Walking a small helical binder through single swaps on a bacterial amidase

The target is an N-acetylmuramoyl-L-alanine amidase from Pseudomonadota, possibly one domain of the full protein. Enzymes of this family cut the bond that joins the sugar strands of bacterial cell wall to their peptides.

Target sequence: MEVDTPLATRTLPSPNTRERRPGERLEFVVVHGTWMAGDEGALQRLTDTADEVSCHYYITRGGEVIQLVREHEVAFHAGRSRAVNAAGIEVDGLNGWSLGIEIANSGPFGGRTPTPEEEAEPNWDACEPYTLAQYDALIDLLRDILARHPDITKERVLGHDAVAPGRKSDPGPHFDWSFLEAAGVAVAPE

The binder is a 63-residue helical miniprotein.

Starting binder sequence: MLEGETPEERRRRRRGKAPFLMERLLPQFRKFFEFNKKKGMSAEEIVEEWLKGMPKLFNKIMA

Backbone model:
Amino acid sequence: MEVDTPLATRTLPSPNTRERRPGERLEFVVVHGTWMAGDEGALQRLTDTADEVSCHYYITRGGEVIQLVREHEVAFHAGRSRAVNAAGIEVDGLNGWSLGIEIANSGPFGGRTPTPEEEAEPNWDACEPYTLAQYDALIDLLRDILARHPDITKERVLGHDAVAPGRKSDPGPHFDWSFLEAAGVAVAPE
Amino acid sequence: MLEGETPEERRRRRRGKAPFLMERLLPQFRKFFEFNKKKGMSAEEIVEEWLKGMPKLFNKIMA
């Protein structure tokens, strides 16, 4: 597998891809948190045919960027989602319209699958913080993506929670968008 | 006709970013330290992990 950016230090090809359909084009980046405790388990899930999920790029806790899916292919990361595209039209299902970036973070349930009681009471105060190495790697990656994909703008770098509100919570309130905004690669939500 | 940023203008802009960066970094470090201490990491390991990316991130935001 060839990398689409020199920022990817290695590849781990995922079979969980499809061809982009006519009319689909890259206009968004969706930022995710894994909600998993370890990188190995998360990468296995993102590359196992049985799990049917993937992302274009994975950022480890140490800030290593791993490419799993070629940018010309569609990764399965956003699920049922919606956002307004460059033409002002709401698109339904962001996978074919976006690059997915998955950032290693255990999330509000300690990296475990929550019980219904735990899911109702996420522990945001005790969440694993994102690392400086992760922010650094993400900023470099977003600069490179924005430069190579002029149809993607900093206003269309969105959290999974923004495109799937009420259904998804990642990258979470503990993800500090202000670092990305100060670097000119995203707009912090209000 | 536009001209490039002067060295003095660059210093002024960068001074405005430094307090913002510090206000974000200190609480993040405290949470990072507490989280990883509970996971059994030594103080030395925690500081080492925290400082990965620090100079690069700082320079990117200050640029």

The site combined two target helices with nearby loops. One helix offered Leu132, Tyr135, Asp136, Ile139, Asp140 and Arg143, a mix of greasy and charged side chains. The other offered Ser178, Phe179 and Ala182. A loop around Pro129 lay at one edge. The binder met this surface with its second and third helices: Phe20, Arg24, Leu25, Phe32 and Phe35 from the second, and Trp50, Met54, Lys56, Leu57, Lys60 and Ile61 from the third.

Every structure and every verdict on binding here was computed; nothing was measured. Each round tested one swap on the running best, which changed only when a variant was predicted to bind better.

Round 1. The first swap was lysine 52 to methionine, on the binder's third helix. Lys52 had no steady contact with the target. With Met52 in place, the binder plausibly bound about as well as before, so the starting design remained the running best. Met52 made no steady contact either. Arg24 gained a salt bridge with the target's Asp176, but that did not lift the prediction. A position facing no partner would be expected to matter little.

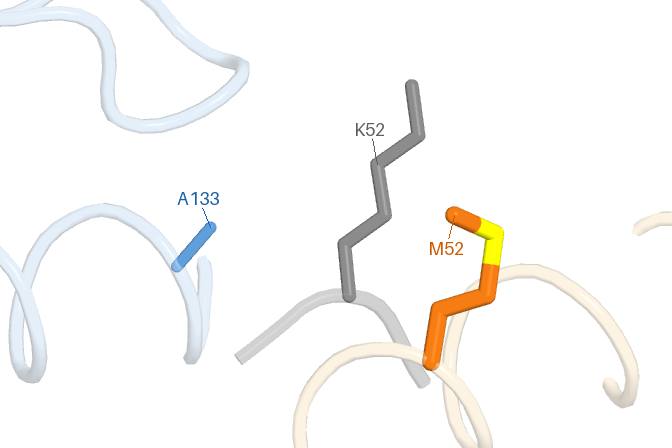
Lysine 52 to methionine, with the old side chain in gray, the new one in orange and the target's Ala133 in blue. These views use one predicted model apiece and draw its polar contacts as dashes; the description keeps to bonds found in a majority of the models.

Round 2. Next came isoleucine 61 to glutamate, near the end of the third helix. Ile61 rested against the target's Phe179 and Ala182. Predicted binding by the Glu61 variant trailed that of the running best, and the swap was dropped. The model could not place Glu61 reliably against the target. A likely reason is that a charged side chain is a poor match for a greasy patch.

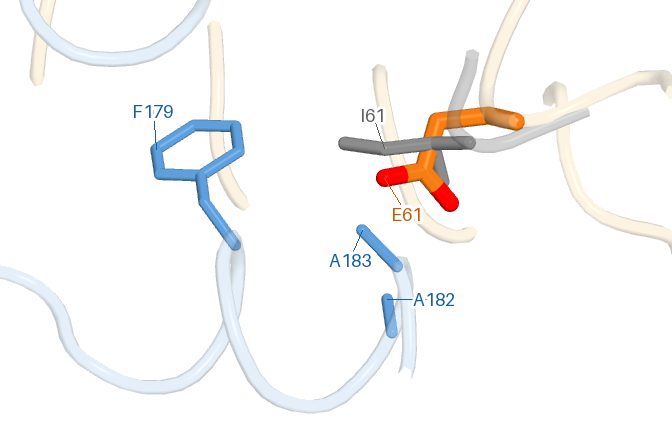
Isoleucine 61 to glutamate, beside the target's Phe179, Ala182 and Ala183.

Round 3. Here the swap was lysine 31 to serine, on the second helix. Lys31 made only light contact with the target's Pro129. Binding-wise, the Ser31 variant was predicted to be essentially unchanged, and Lys31 stayed. Ser31 sat against Pro129 more firmly, and Arg24 again gained a salt bridge with Asp176. Since the original contact was slight, there was probably little to lose by shortening the side chain.

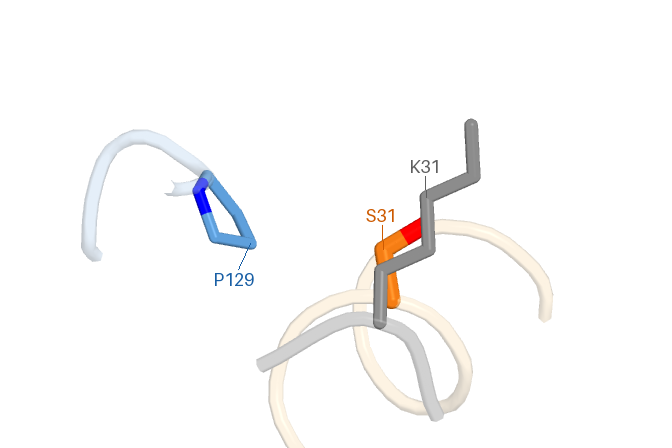
Lysine 31 to serine, beside the target's Pro129.

Round 4. This swap was leucine 57 to asparagine, on the third helix. Leu57 packed against the target's Leu132 and Tyr135. Model output for the swap was impaired binding to the target, and Leu57 was kept. Asn57 had no dependable placement at the interface. Asparagine is polar and offers less greasy surface, which probably suits these neighbours less well.

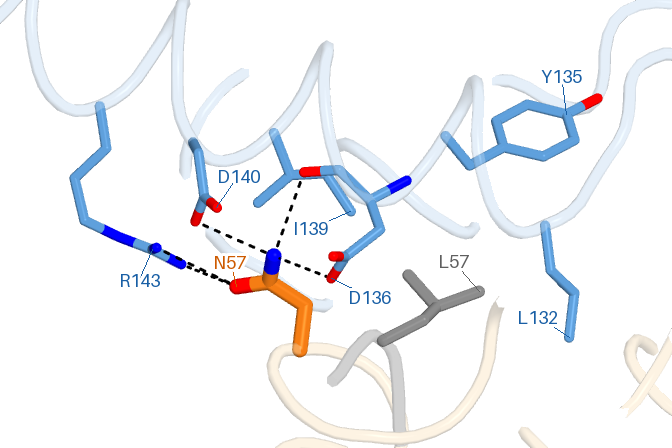
Leucine 57 to asparagine, near the target's Leu132, Tyr135, Asp136, Ile139, Asp140 and Arg143.

Round 5. The swap was tryptophan 50 to tyrosine, at the start of the third helix's contact face. Trp50 packed on the target's Leu132. The predicted effect on binding, judged against the running best, was an improvement, so Tyr50 was carried forward. Tyr50 still packed on Leu132. Elsewhere, Arg24 gained a salt bridge with Asp176, while Gln28 packed on Leu132 and its side chain hydrogen-bonded to the backbone of Tyr130. The smaller aromatic ring may have suited the site better, though the contacts cannot separate its own effect from those gains.

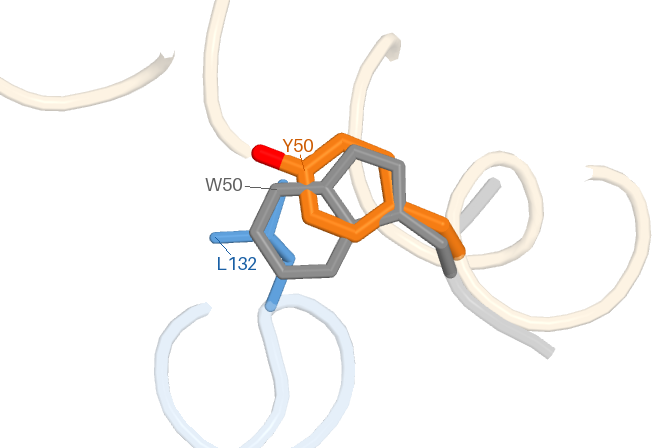
Tryptophan 50 to tyrosine, beside the target's Leu132.

Round 6. On the new running best, the swap was phenylalanine 20 to histidine, on the second helix. Phe20 packed on the target's Ser178 and Ala182. With His20 in place, the binder plausibly bound the target worse, and Phe20 was restored. His20 held no steady contact, and packing by Gln28 on Leu132 and by Lys60 on Asp136 was lost too. Histidine's smaller, more polar ring was probably a weaker filler here.

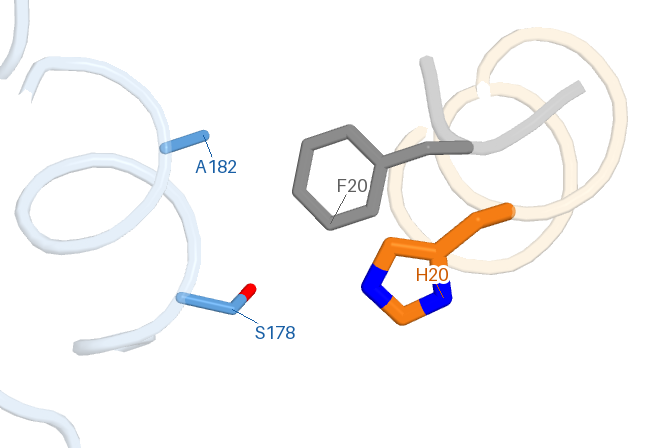
Phenylalanine 20 to histidine, beside the target's Ser178 and Ala182.

Round 7. The swap was phenylalanine 32 to glutamine, on the second helix. Phe32 packed on the target's Pro129. Predicted binding by the Gln32 variant surpassed that of the running best, and Gln32 was carried forward alongside Tyr50. Gln32 kept the packing on Pro129. Lys56 gained a salt bridge with Asp136, and Ile61 reached Ile139 and Ala183, while Phe20 lost Ala182 and Leu25 lost Leu132. One inference is that this edge does not require an aromatic ring; the contacts do not settle why glutamine did better.

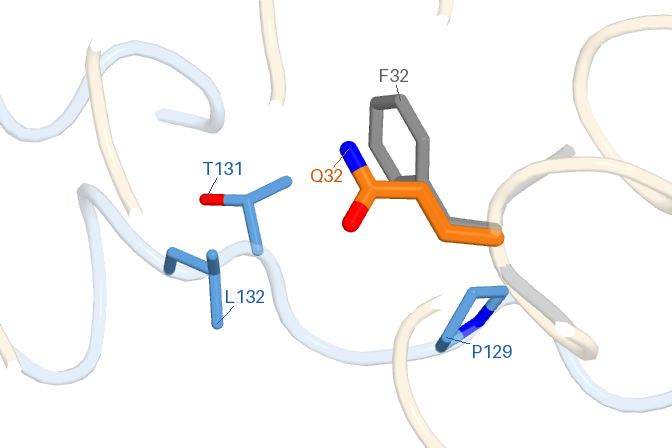
Phenylalanine 32 to glutamine, near the target's Pro129, Thr131 and Leu132.

Round 8. Position 31 returned with lysine 31 to arginine. Lys31 still only grazed the target's Pro129. Binding-wise, the Arg31 variant was predicted to be unchanged, and lysine stayed. Arg31 touched Pro129 just as lightly, though Arg24 now packed on Ser178. Both side chains are long and positively charged, so a similar result is unsurprising.

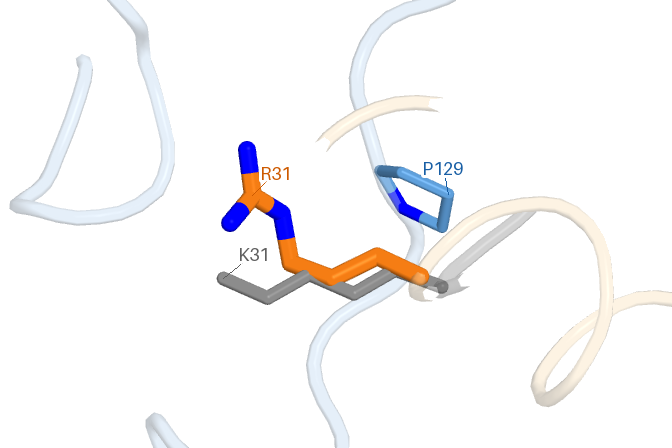
Lysine 31 to arginine, tried on the Gln32 background, beside the target's Pro129.

Round 9. The swap was lysine 56 to alanine, on the third helix. Lys56 packed on the target's Asp136 and formed a salt bridge with it. Model output for the swap was impaired binding to the target, and Lys56 was retained. Ala56 made only a marginal contact with Asp136. Phe20 regained Ala182 and Leu25 regained Leu132, but Ile61 lost Ile139 and Lys60 came near the like-charged Arg143. Removing the charge that paired with Asp136 is the likeliest cause.

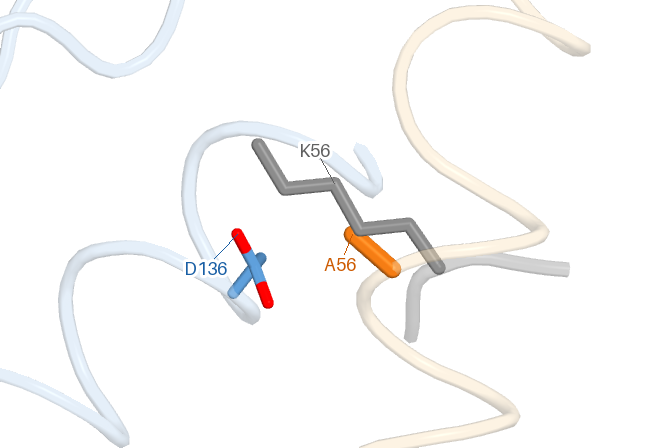
Lysine 56 to alanine, beside the target's Asp136.

Round 10. The swap was glutamine 28 to histidine, in the middle of the second helix. Gln28 packed on the target's Leu132, and its side chain hydrogen-bonded to the backbone of Tyr130. The predicted effect on binding, judged against the running best, was an improvement, and His28 joined Tyr50 and Gln32. His28 kept both contacts, and the side chain of Lys31 gained a hydrogen bond to the backbone of Asp125. Histidine offers a polar group and an aromatic ring together, which may suit a spot with both a backbone partner and a greasy one.

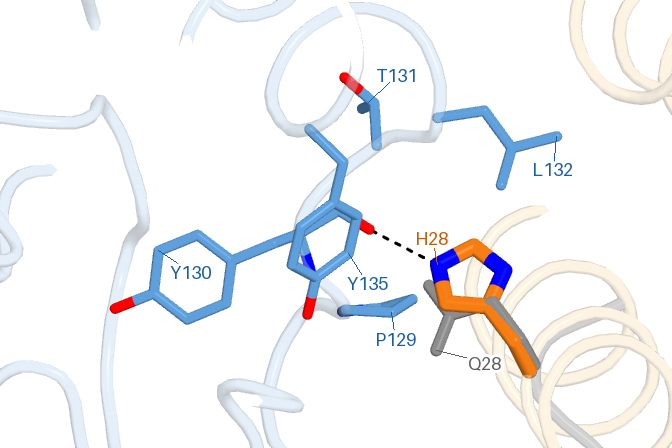
Glutamine 28 to histidine, near the target's Pro129, Tyr130, Thr131, Leu132 and Tyr135.

Round 11. The same position was tested again, with histidine 28 to asparagine. His28 packed on Leu132 and hydrogen-bonded to the backbone of Tyr130. With Asn28 in place, the binder plausibly bound the target worse, so His28 stayed. Asn28 only skimmed Leu132, Tyr130, Tyr135 and Phe179. New hydrogen bonds from Arg24 to Ser178 and from Gln32 to the backbone of Tyr130 did not make up for it. Asparagine is probably too short to hold both of the earlier contacts.

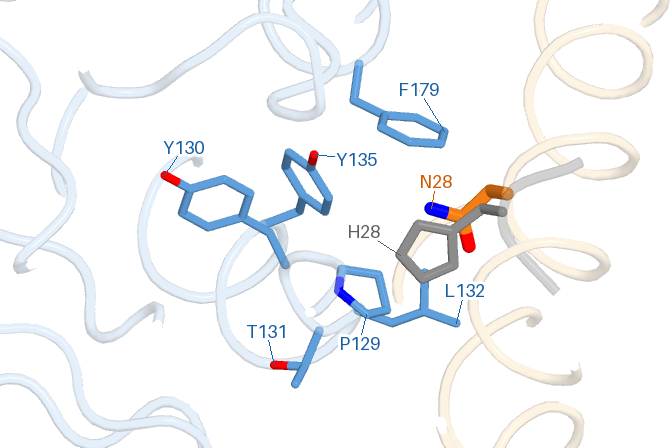
Histidine 28 to asparagine, near the target's Pro129, Tyr130, Thr131, Leu132, Tyr135 and Phe179.

Round 12. The swap was tyrosine 50 to asparagine. Tyr50 packed on the target's Leu132. Predicted binding by the Asn50 variant trailed that of the running best by a wide margin, and Tyr50 remained. Asn50 barely reached Leu132. Lys31 lost its hydrogen bond to Asp125, Leu57 its packing on Asp136 and Ile61 its packing on Ile139, despite gains by Phe20, Arg24 and Leu25. A small polar side chain likely cannot replace an aromatic one against leucine.

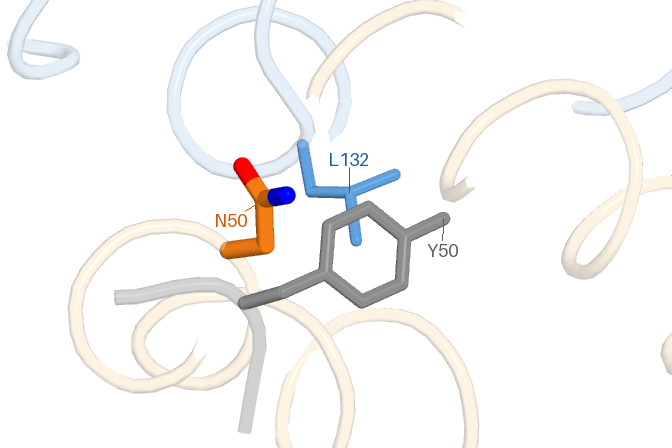
Tyrosine 50 to asparagine, beside the target's Leu132.

Round 13. Lysine 31 to arginine was tried once more, now with His28 present. Lys31 packed on Pro129 and hydrogen-bonded to the backbone of Asp125. Binding-wise, the Arg31 variant was again predicted to be unchanged, and lysine stayed. Arg31 kept Pro129 and moved its hydrogen bond to the backbone of Cys127. One backbone partner seems to have stood in for another.

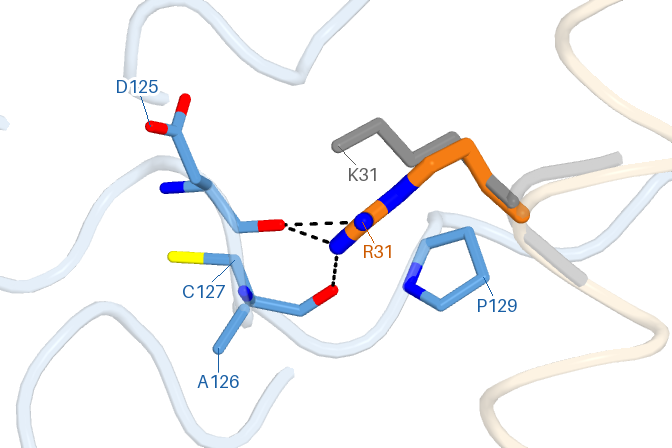
Lysine 31 to arginine, tried on the His28 background, near the target's Asp125, Ala126, Cys127 and Pro129.

Round 14. The swap was lysine 60 to tryptophan, on the third helix. Lys60 formed salt bridges with the target's Asp136 and Asp140, packed on both and on Ile139, and hydrogen-bonded through its own backbone to Arg143. Model output for the swap was severely impaired binding to the target, and Lys60 was kept. Trp60 packed on Ile139, Asp140 and Arg143, but the salt bridges and that hydrogen bond were gone. Bulk probably could not replace positive charge beside two aspartates.

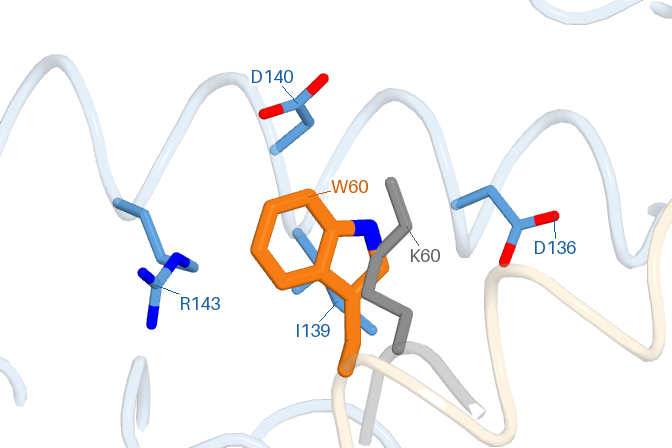
Lysine 60 to tryptophan, near the target's Asp136, Ile139, Asp140 and Arg143.

Round 15. The swap was phenylalanine 35 to tryptophan, toward the end of the second helix. Phe35 packed on the target's Cys127, Glu128 and Pro129. The predicted effect on binding, judged against the running best, was neutral, and Phe35 stayed. Trp35 packed on the same residues. Either large aromatic ring apparently serves here.

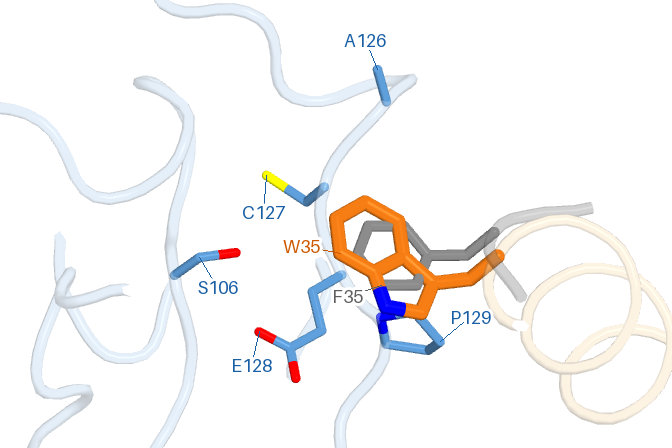
Phenylalanine 35 to tryptophan, near the target's Ser106, Ala126, Cys127, Glu128 and Pro129.

Round 16. The swap was proline 55 to valine, on the third helix. Pro55 had no steady contact with the target. With Val55 in place, the binder plausibly bound the target better, and the swap was carried forward. Val55 touched nothing steadily either. Arg24 gained a hydrogen bond to Ser178 and Leu25 regained Leu132, while Phe35 lost Cys127 and Ile61 lost Ala183. These mixed changes do not explain the gain.

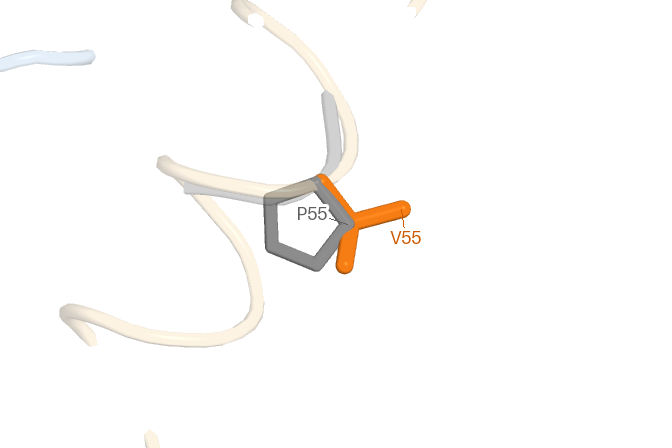
Proline 55 to valine, with no target residue close enough to be drawn.

The overall best was therefore this last variant, carrying Tyr50, Gln32, His28 and Val55. It was predicted to bind far better than the starting design, with a confidently modelled interface.

Final binder sequence: MLEGETPEERRRRRRGKAPFLMERLLPHFRKQFEFNKKKGMSAEEIVEEYLKGMVKLFNKIMA

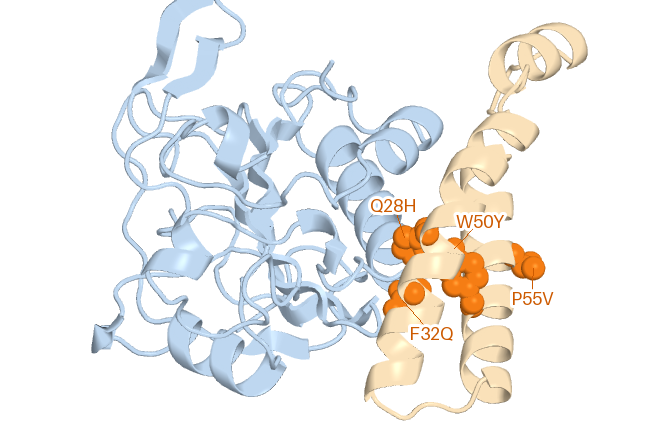
The whole final complex, with the target in pale blue, the binder in pale orange and the side chains that differ from the start shown as orange spheres.

What this target wants from a binder

The predictions favor greasy side chains where the binder meets the target's two helices. Phenylalanine at 20 suited Ser178 and its surroundings better than histidine, leucine at 57 did better than asparagine, and isoleucine at 61 did better than glutamate. Position 50, against Leu132, favored an aromatic residue, with tyrosine ahead of tryptophan and asparagine far behind.

They also favor positive charge facing Asp136 and Asp140. Lysine at 56 was preferred to alanine, and lysine at 60 strongly to tryptophan, even though tryptophan still made contacts.

Position 28 favored a side chain able to pack on Leu132 and hydrogen-bond to the backbone of Tyr130: histidine over glutamine, and histidine over asparagine. Near Pro129, glutamine was favored over phenylalanine at 32, while 35 accepted either phenylalanine or tryptophan. Position 31 was tolerant of lysine, arginine and serine, although serine was tried only before the other changes. Position 52 accepted lysine or methionine, and valine was favored over proline at 55 for reasons the contacts leave open.

The things to avoid, on these predictions, are acidic or small polar groups on the greasy patches and the loss of lysines facing the aspartates. New contacts elsewhere deserve caution: Arg24 gained partners in rounds that went up, down and nowhere, so such a gain alone says little about predicted binding.